# Side-chain edits to a minibinder against a BrnT family toxin

A phenylalanine set among the glutamates of an acidic helix marked this site on the target, a BrnT family toxin from unclassified Candidatus Omnitrophota. Every structure and effect on binding came from a prediction model's assessment of the interface, and none was measured.

Target sequence: MNIHAFDWDEKNENHIAEHGVAIFEVEEAILFSRPFYERSREGRYVAYCVTEEGRYLFIVFVIKGSGRIRVISARDMTEKEKHYYKKRKGMK

Starting 94-residue minibinder: GPPQVRYTLENQRREYQKSTGKEISKEEFIEKYRDVMREVLRVAKEGKVPLTVMYQYLGNEVVRKLKEKPAKTQKEFLAAIREAAEEVVRKVKQ

Here is the predicted structure of the unmutated complex.
């Protein structure tokens, strides 16, 4: 998956801010951390990724075309999700 | 106060182009954005300012700095971002 563009507006920025997540953290994690991606329901995707500072993020998004996404939500991973992420990265 | 300018990849690419007068592709700017992000992270960590707080204010501070002293090169653009981040740290600590 080759993501290089993000659709941001007040609605999705405010939504991720409810989890204490900044736009920059999401962009950094997706662009530079080599996320692990999974398909989710209803045409959505999940990115498991880690910021430069070491914050483990769980990001839900939709593809808008040509490497462009709209972030639906972003939050810290749970402990179970961190375990899953580390296992999947080790299995590569 | 003035409208908030979001600190995002696209807004920073626009500021770079506006300030330097040089067009840059999204793909090429992404690598410059990495350098900028690392510098902001360093300043926030050293100043003990949470990143969410830093990015609440950084966008407007960057615009203000570049209006006062336009960056003509990548080095100058990075310096402007660092200085803006340092100013955010000072304002939050007051």
């Amino acid at each position: 998956m080759n993501i290089h563009a993000f659709d941001w507006d007040e609605k999705n920025e405010n939504h991720i801010a409810e989890h204490g997540v900044a736009i920059f953290e999401v962009e950094e994690a997706i662009l530079f951390s080599r996320p692990f991606y999974e398909r989710s329901r209803e045409g959505r995707y999940v990115a498991y990724c880690v910021t430069e500072e070491g914050r483990y993020l769980f990001i839900v998004f939709v593809i808008k075309g040509s490497g462009r996404i709209r972030v639906i939500s972003a939050r810290d991973m749970t402990e179970k999700e961190k375990h899953y992420y580390k296992k999947r990265k080790g299995m590569k | 106060g003035p409208p908030q300018v979001r600190y995002t990849l696209e807004n920073q690419r626009r500021e770079y182009q506006k300030s330097t007068g040089k067009e840059i592709s999204k793909e090429e700017f992404i690598e410059k954005y990495r350098d900028v992000m690392r510098e902001v992270l360093r300043v926030a960590k050293e100043g003990k300012v949470p990143l969410t707080v830093m990015y609440q204010y950084l966008g407007n501070e960057v615009v203000r700095k570049l209006k006062e002293k336009p960056a003509k090169t990548q080095k100058e653009f990075l310096a402007a971002i660092r200085e803006a981040a340092e100013e955010v740290v000072r304002k939050v600590k007051q």

That phenylalanine, target F24, lay against binder M37 in helix 2 and L51 and Y55 in helix 3. Helix 2 also covered target L31 and F32, while the binder's N-terminal loop reached target W8 and E13. Each variant was made from, and compared with, the best binder so far, called the parent sequence.

## 1. L51V

For the L51V variant, predicted affinity stayed level with that of the parent sequence. The shorter side chain still met target F24 from helix 3 and also touched target E25. Leucine's extra carbon apparently mattered little, and the edit was not kept.

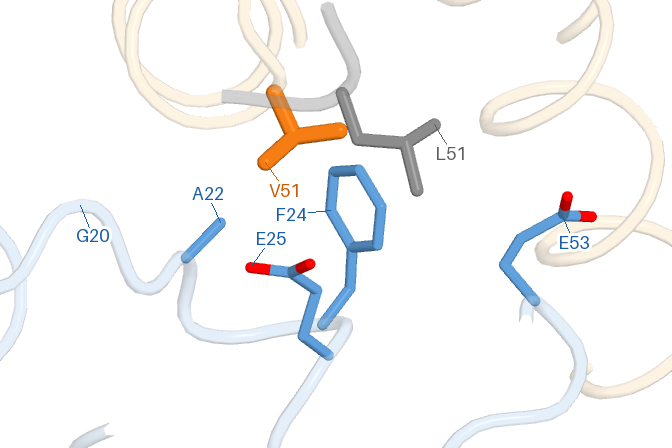
L51V near target F24 and E25, with the old side chain gray, the new one orange and target residues blue. Only one of the repeated predictions is pictured each time, with dashes for its possible hydrogen bonds; the discussion ignores those that don't recur across predictions.

## 2. R6E/L9R/I30L

Set against the parent sequence, R6E/L9R/I30L was predicted to bind far more weakly. Binder R6 had formed a salt bridge with target E13, while L9 and I30 had covered target F6, H4, L31 and F32. The variant could not be placed reliably. Charge repulsion at position 6 and a charge in a nonpolar contact at position 9 were both plausible causes.

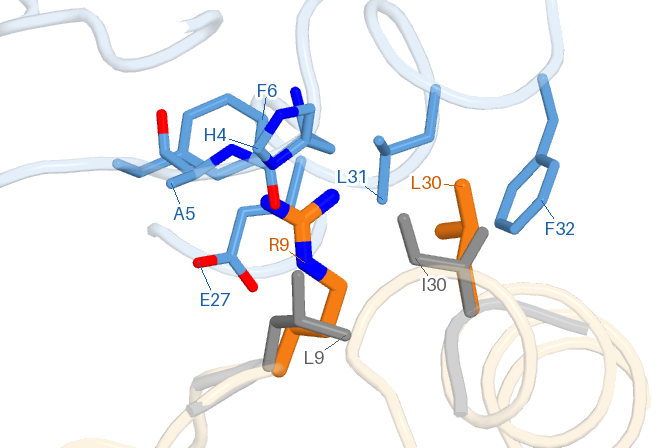
L9R and I30L laid onto the parent's pose, near target H4, F6, L31 and F32.

## 3. R34Y

The R34Y variant's modelled grip on the target was far looser than before. Binder R34, in helix 2, had rested against target F32, and with tyrosine no dependable pose emerged. A rigid ring may have fitted poorly where a flexible chain could lie along the phenylalanine.

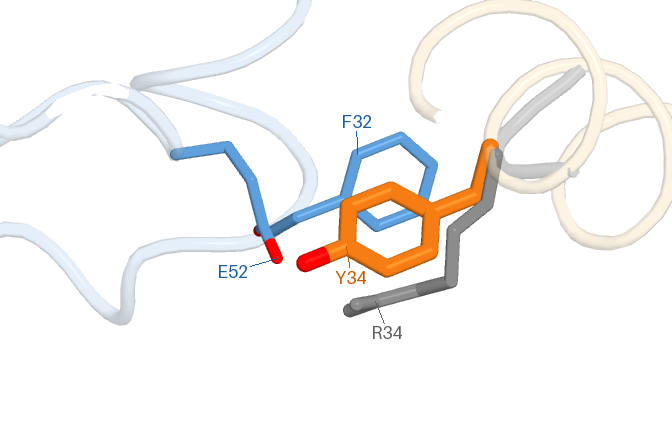
R34Y laid onto the parent's pose, near target F32 and E52.

## 4. Y7L/L9K/M37F

Y7L/L9K/M37F was predicted to reduce affinity sharply compared with the parent sequence. Binder Y7 had only grazed target I23 and F24, but L9 had lain against target F6, and M37 among target F24, E28 and F32. Either lysine's charge or phenylalanine's bulk could have disturbed that packing, though there was no trustworthy complex to inspect.

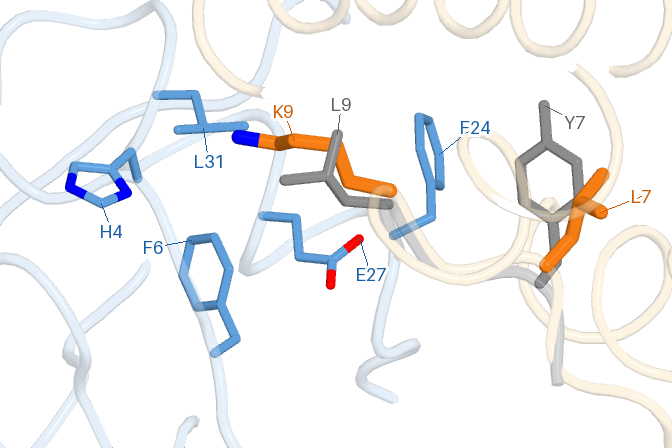
L9K and Y7L laid onto the parent's pose, near target F6, F24 and E27.

## 5. Y33R

Against the parent sequence, Y33R lost heavily on predicted binding. Binder Y33, in helix 2, had hydrogen-bonded to target E27. Arginine could in principle pair with that glutamate, yet the variant found no convincing position, suggesting that the tyrosine's shape mattered more than a complementary charge.

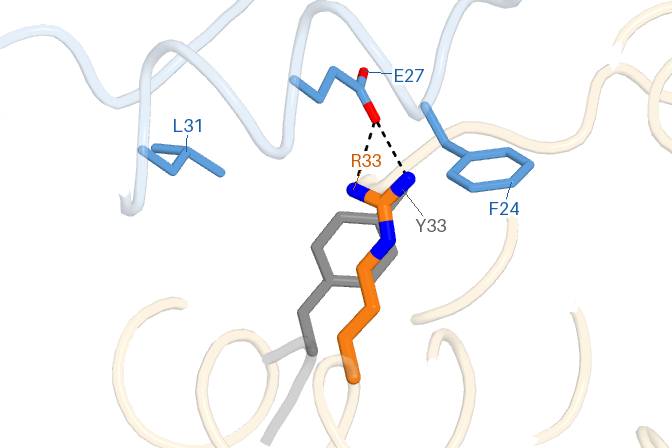
Y33R beside target F24, E27 and L31.

## 6. R34M/M37N

For R34M/M37N, computed affinity held about level. In helix 2, M34 kept the contact with target F32 and added E28, while N37 retained only target F24. Position 34 thus seemed not to need a charge, although the two edits might have offset each other. The starting design remained the parent sequence.

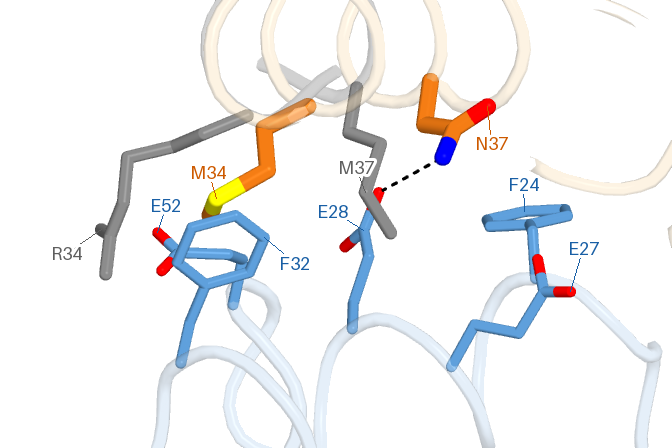
M37N and R34M with target F24, E28 and F32.

## 7. R38Y/Y55Q

R38Y/Y55Q was predicted to bind far more tightly than the parent sequence. In helix 2, Y38 exchanged arginine's salt bridge with target E52 for packing against target E28 and E52. In helix 3, where Y55 had met only target F24, Q55 lay along target A22, I23 and F24 and hydrogen-bonded to E13 and the I23 backbone.

A slim amide probably suited this stretch because it could reach main-chain groups that a ring could not. The credit could not be divided between the edits, and both were carried forward.

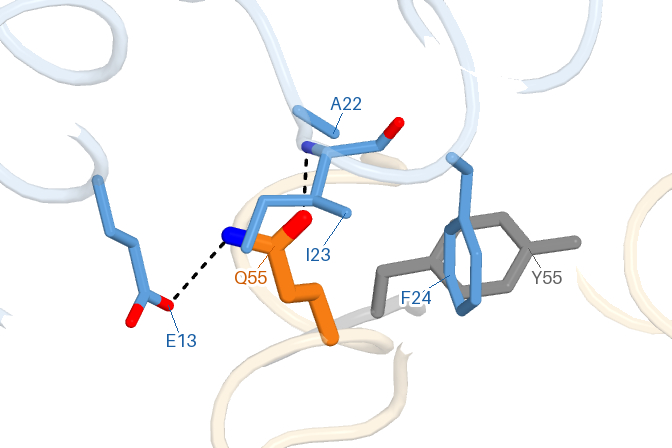
Y55Q beside target E13, A22, I23 and F24.

## 8. T8M/Y33K

The predicted hold of T8M/Y33K was much looser than that of the new parent sequence. Binder T8 had nestled against target W8 and I23, and Y33 had bonded to target E27 while touching L31. The variant's placement was uncertain. Lysine echoed the arginine result at position 33, though the larger methionine may also have contributed.

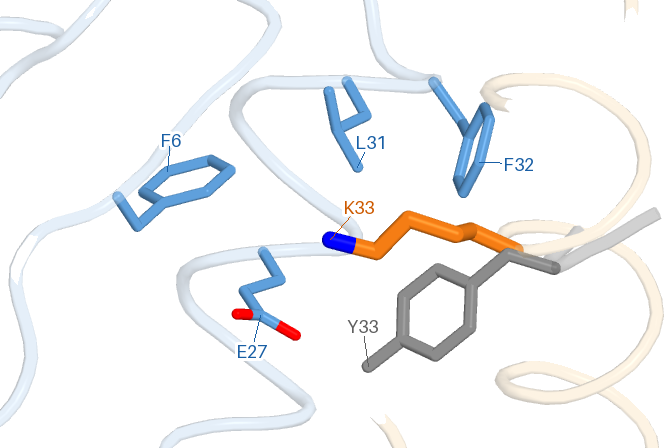
Y33K laid onto the parent's pose, near target E27 and L31.

## 9. T8N/L51I

Compared with the parent sequence, T8N/L51I was expected to reduce affinity. In the binder's loop, N8 kept target W8 but lost I23, whereas I51 met target F24 and E25 just as leucine had. Since valine had been tolerated at position 51, the asparagine was the likelier cause.

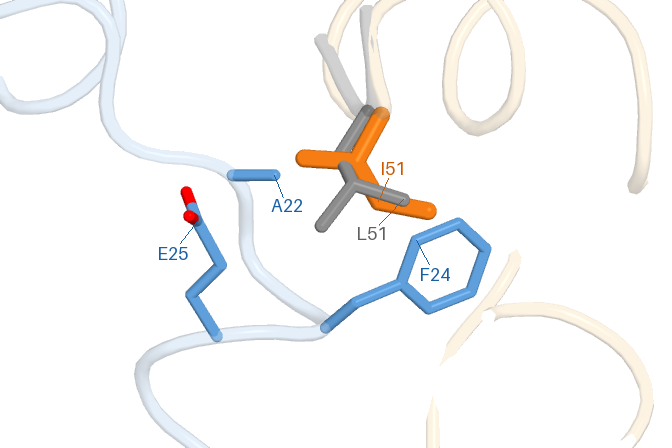
L51I beside target A22, F24 and E25.

## 10. R6Y

R6Y lost to the parent sequence on modelled binding. The loop tyrosine lay against target E10, E13 and I23, but the salt bridge to E13 was gone, and binder M37 slipped away from target E27 and F32. Packing seemed a poor substitute for positive charge beside this acidic patch.

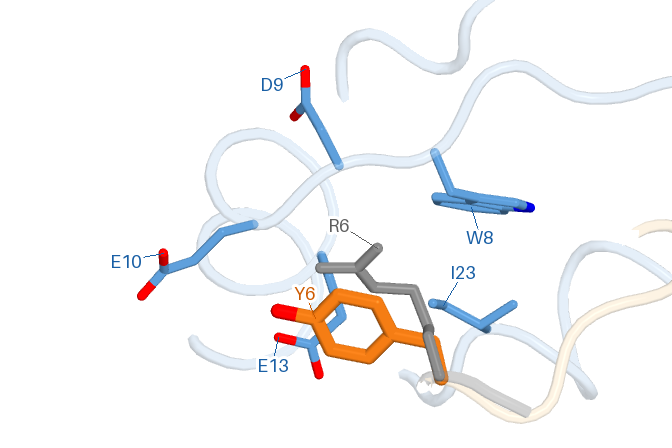
R6Y among target D9, E10, E13 and I23.

## 11. L51N

With L51N, predicted affinity rose, and the variant became the parent sequence. Asparagine preserved the packing against target F24 and E25 and added a hydrogen bond to E25, plausibly a better match for a position bordering a carboxylate. Binder L41 also reached target F24, and binder Q55 traded its bond to target E13 for one to the F24 backbone, so the gain may have been distributed.

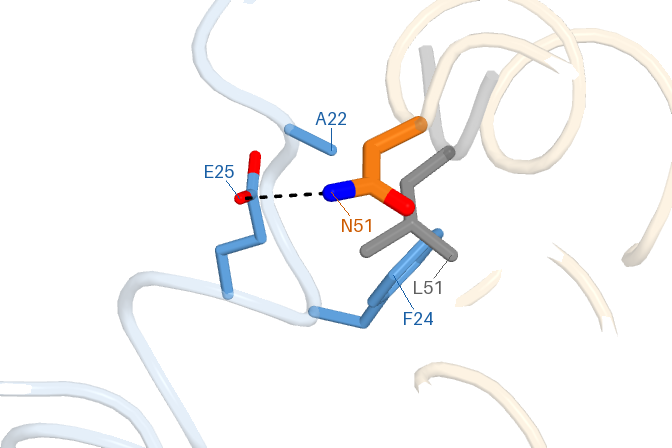
L51N beside target A22, F24 and E25.

## 12. R6Y/L9R

R6Y/L9R was computed to bind far more weakly than the parent sequence. It removed both the arginine paired with target E13 and the helix 1 leucine against target F6, and no reliable complex resulted. R6Y alone had cost less in an earlier parent, hinting that L9R added damage of its own.

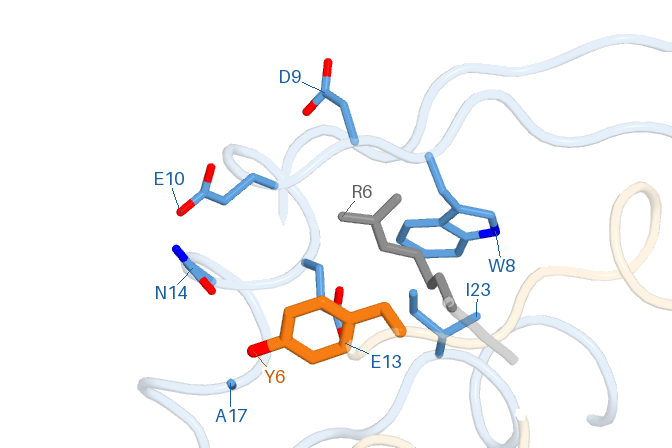
R6Y laid onto the parent's pose, near target D9, E10, E13 and I23.

## 13. R34K

The R34K variant's predicted grip was neither tighter nor looser than before. Lysine leaned on target F32 as arginine had, consistent with the position wanting a long, flexible chain. The parent sequence kept R34.

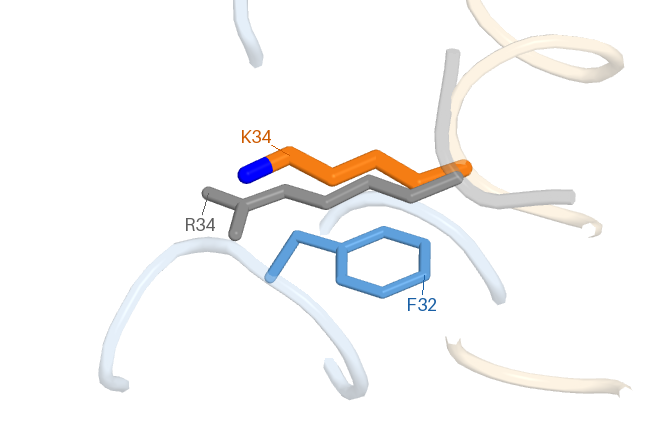
R34K against target F32.

## 14. I30L/V62R

I30L/V62R was predicted to reduce affinity greatly. Binder I30 had touched target H4, L31 and F32, whereas leucine reached only L31. Position 62, in helix 3, had no lasting target contact before or after. Isoleucine's branching may have fitted the patch better, but an effect of R62 on the binder's own fold could not be excluded.

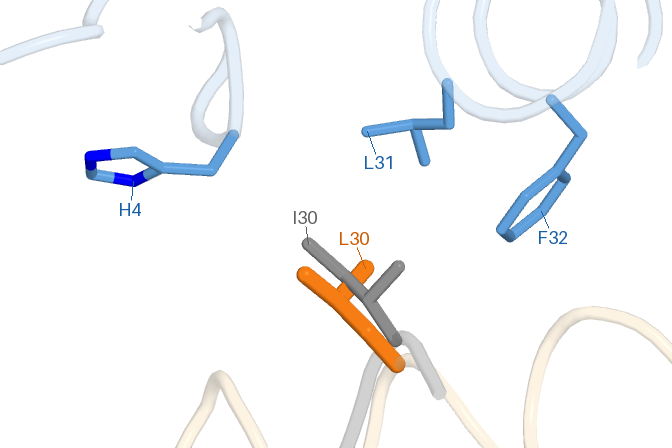
I30L with target H4, L31 and F32.

## 15. R42K/Q55R

Against the parent sequence, R42K/Q55R lost by a wide margin in predicted binding. Binder position 42 gave up only a glancing contact with target E53. R55 gained a salt bridge to target E13 but forfeited glutamine's hydrogen bonds to the backbone of target I23 and F24. Those bonds were probably worth more than the new charge pair.

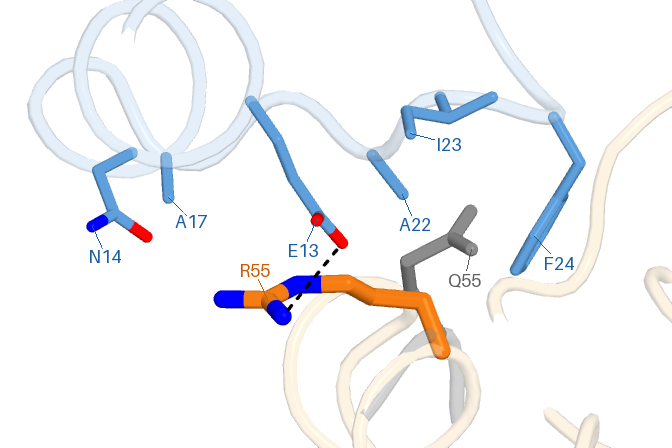
Q55R beside target E13, A22, I23 and F24.

## 16. L9Q/R34I/N51V

For L9Q/R34I/N51V, modelled affinity fell steeply, and the binder shifted on the target. L9 had packed against target F6 and made a backbone hydrogen bond to target E27; Q9 bonded instead to the backbone of target F6 and W8. I34 moved from target F32 to H4 and L31, and V51 lacked the bond to target E25. Binder R6 also lost its packing. The new contacts apparently came at the expense of a better arrangement.

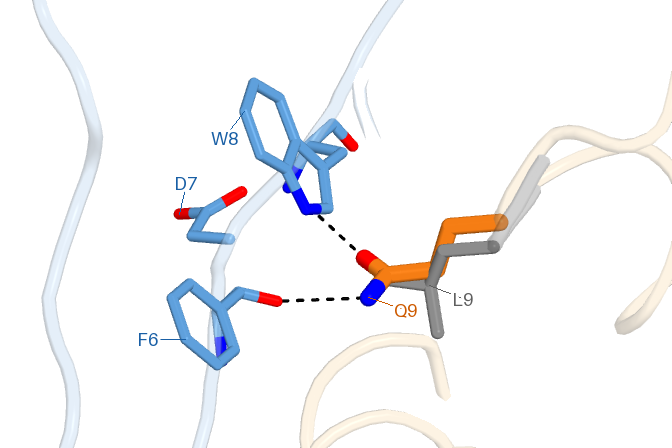
L9Q near target F6, D7 and W8, with the old binder laid onto the new pose.

## 17. Q4R/Y7F/M37I

Q4R/Y7F/M37I was predicted to bind more tightly than the parent sequence, and all three edits were carried forward. In the loop, R4 made a salt bridge to target E13 where glutamine had made no consistent contact, and F7 stayed against target F24. I37 kept target E27 and E28 but released F32, while binder Y33 settled against target E27 and L31. The added charge pair was an attractive explanation, though no variant isolated it.

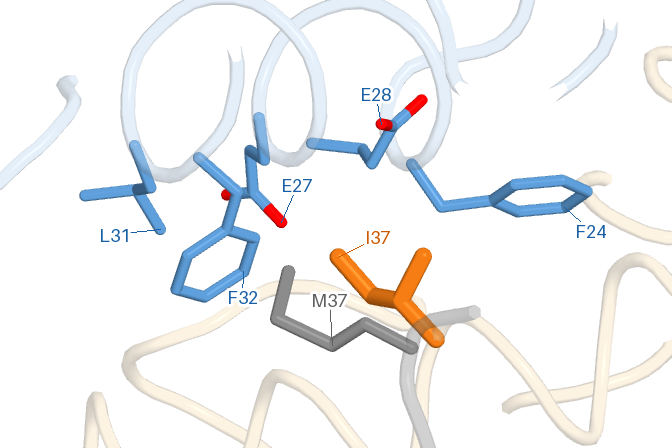
M37I among target F24, E27, E28 and F32.

## 18. I37L/G47A/N51P

The computed hold of I37L/G47A/N51P was about the same as before, so the parent sequence stood. Binder L37 added contacts with target F24 and F32, and A47 stayed off the interface. P51 still touched target F24 and E25 but made no hydrogen bond. Either that bond was dispensable or the broader packing at position 37 made up for it.

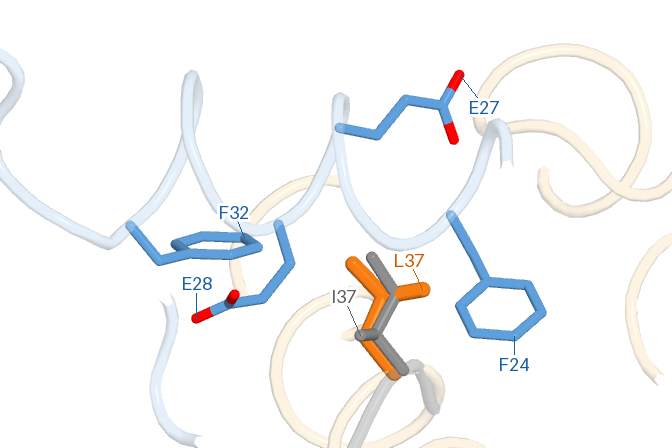
I37L among target F24, E27, E28 and F32.

## 19. R4K/T8S

R4K/T8S was predicted to preserve affinity and was not adopted. K4 maintained the salt bridge to target E13. The smaller S8 only brushed target W8, I23 and E27, while binder R6 picked up a contact with target W8, perhaps compensating for threonine's missing methyl group.

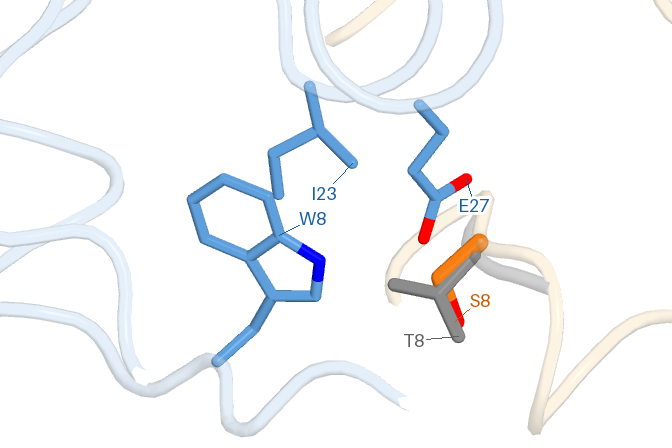
T8S near target W8, I23 and E27.

## The final design and what the target wanted

The best design was variant 17, which carried Q4R/Y7F/M37I/R38Y/L51N/Y55Q relative to the start. It was predicted to bind far better than the starting design, with a confidently modelled interface.

Final sequence: GPPRVRFTLENQRREYQKSTGKEISKEEFIEKYRDVIYEVLRVAKEGKVPNTVMQQYLGNEVVRKLKEKPAKTQKEFLAAIREAAEEVVRKVKQ

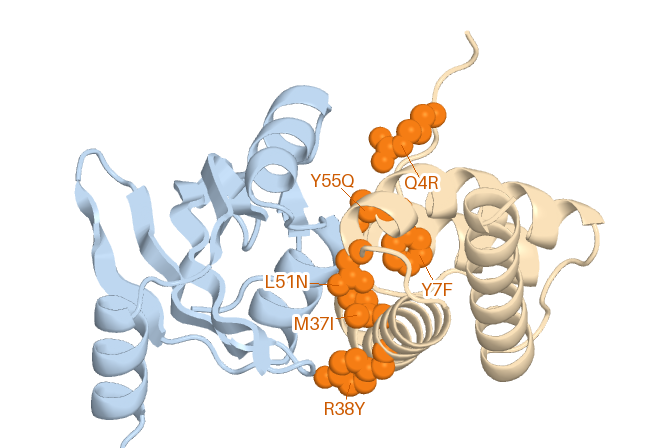
The final complex, with the target pale blue, the binder pale orange and side chains that differ from the start as orange spheres.

The predictions favored a nonpolar collar around target F24, supplied by binder F7, V40, L41 and M54, with neutral amides at its edge: Q55 for the backbone of target I23 and F24 and, less strictly, N51 for target E25. The largest gain came when Q55 arrived together with Y38, which lay against target E28 and E52. In the binder's loop, they favored positive side chains at positions 4 and 6 facing target E13, and threonine or serine at 8, followed by leucine at 9 against target F6.

Along helix 2, the preferred arrangement had isoleucine at 30, tyrosine at 33 bonded to target E27, and a long, flexible chain at 34 on target F32. Position 37 was more forgiving.

The clearest things to avoid, each tested alone, were tyrosine at binder position 6 or 34 and arginine at 33. Polar or charged residues at 9, leucine at 30 and arginine at 55 appeared only in combinations, all of which fared badly. Acidic as the site was, the predictions favored added positive charge only where it displaced no close packing or backbone hydrogen bond.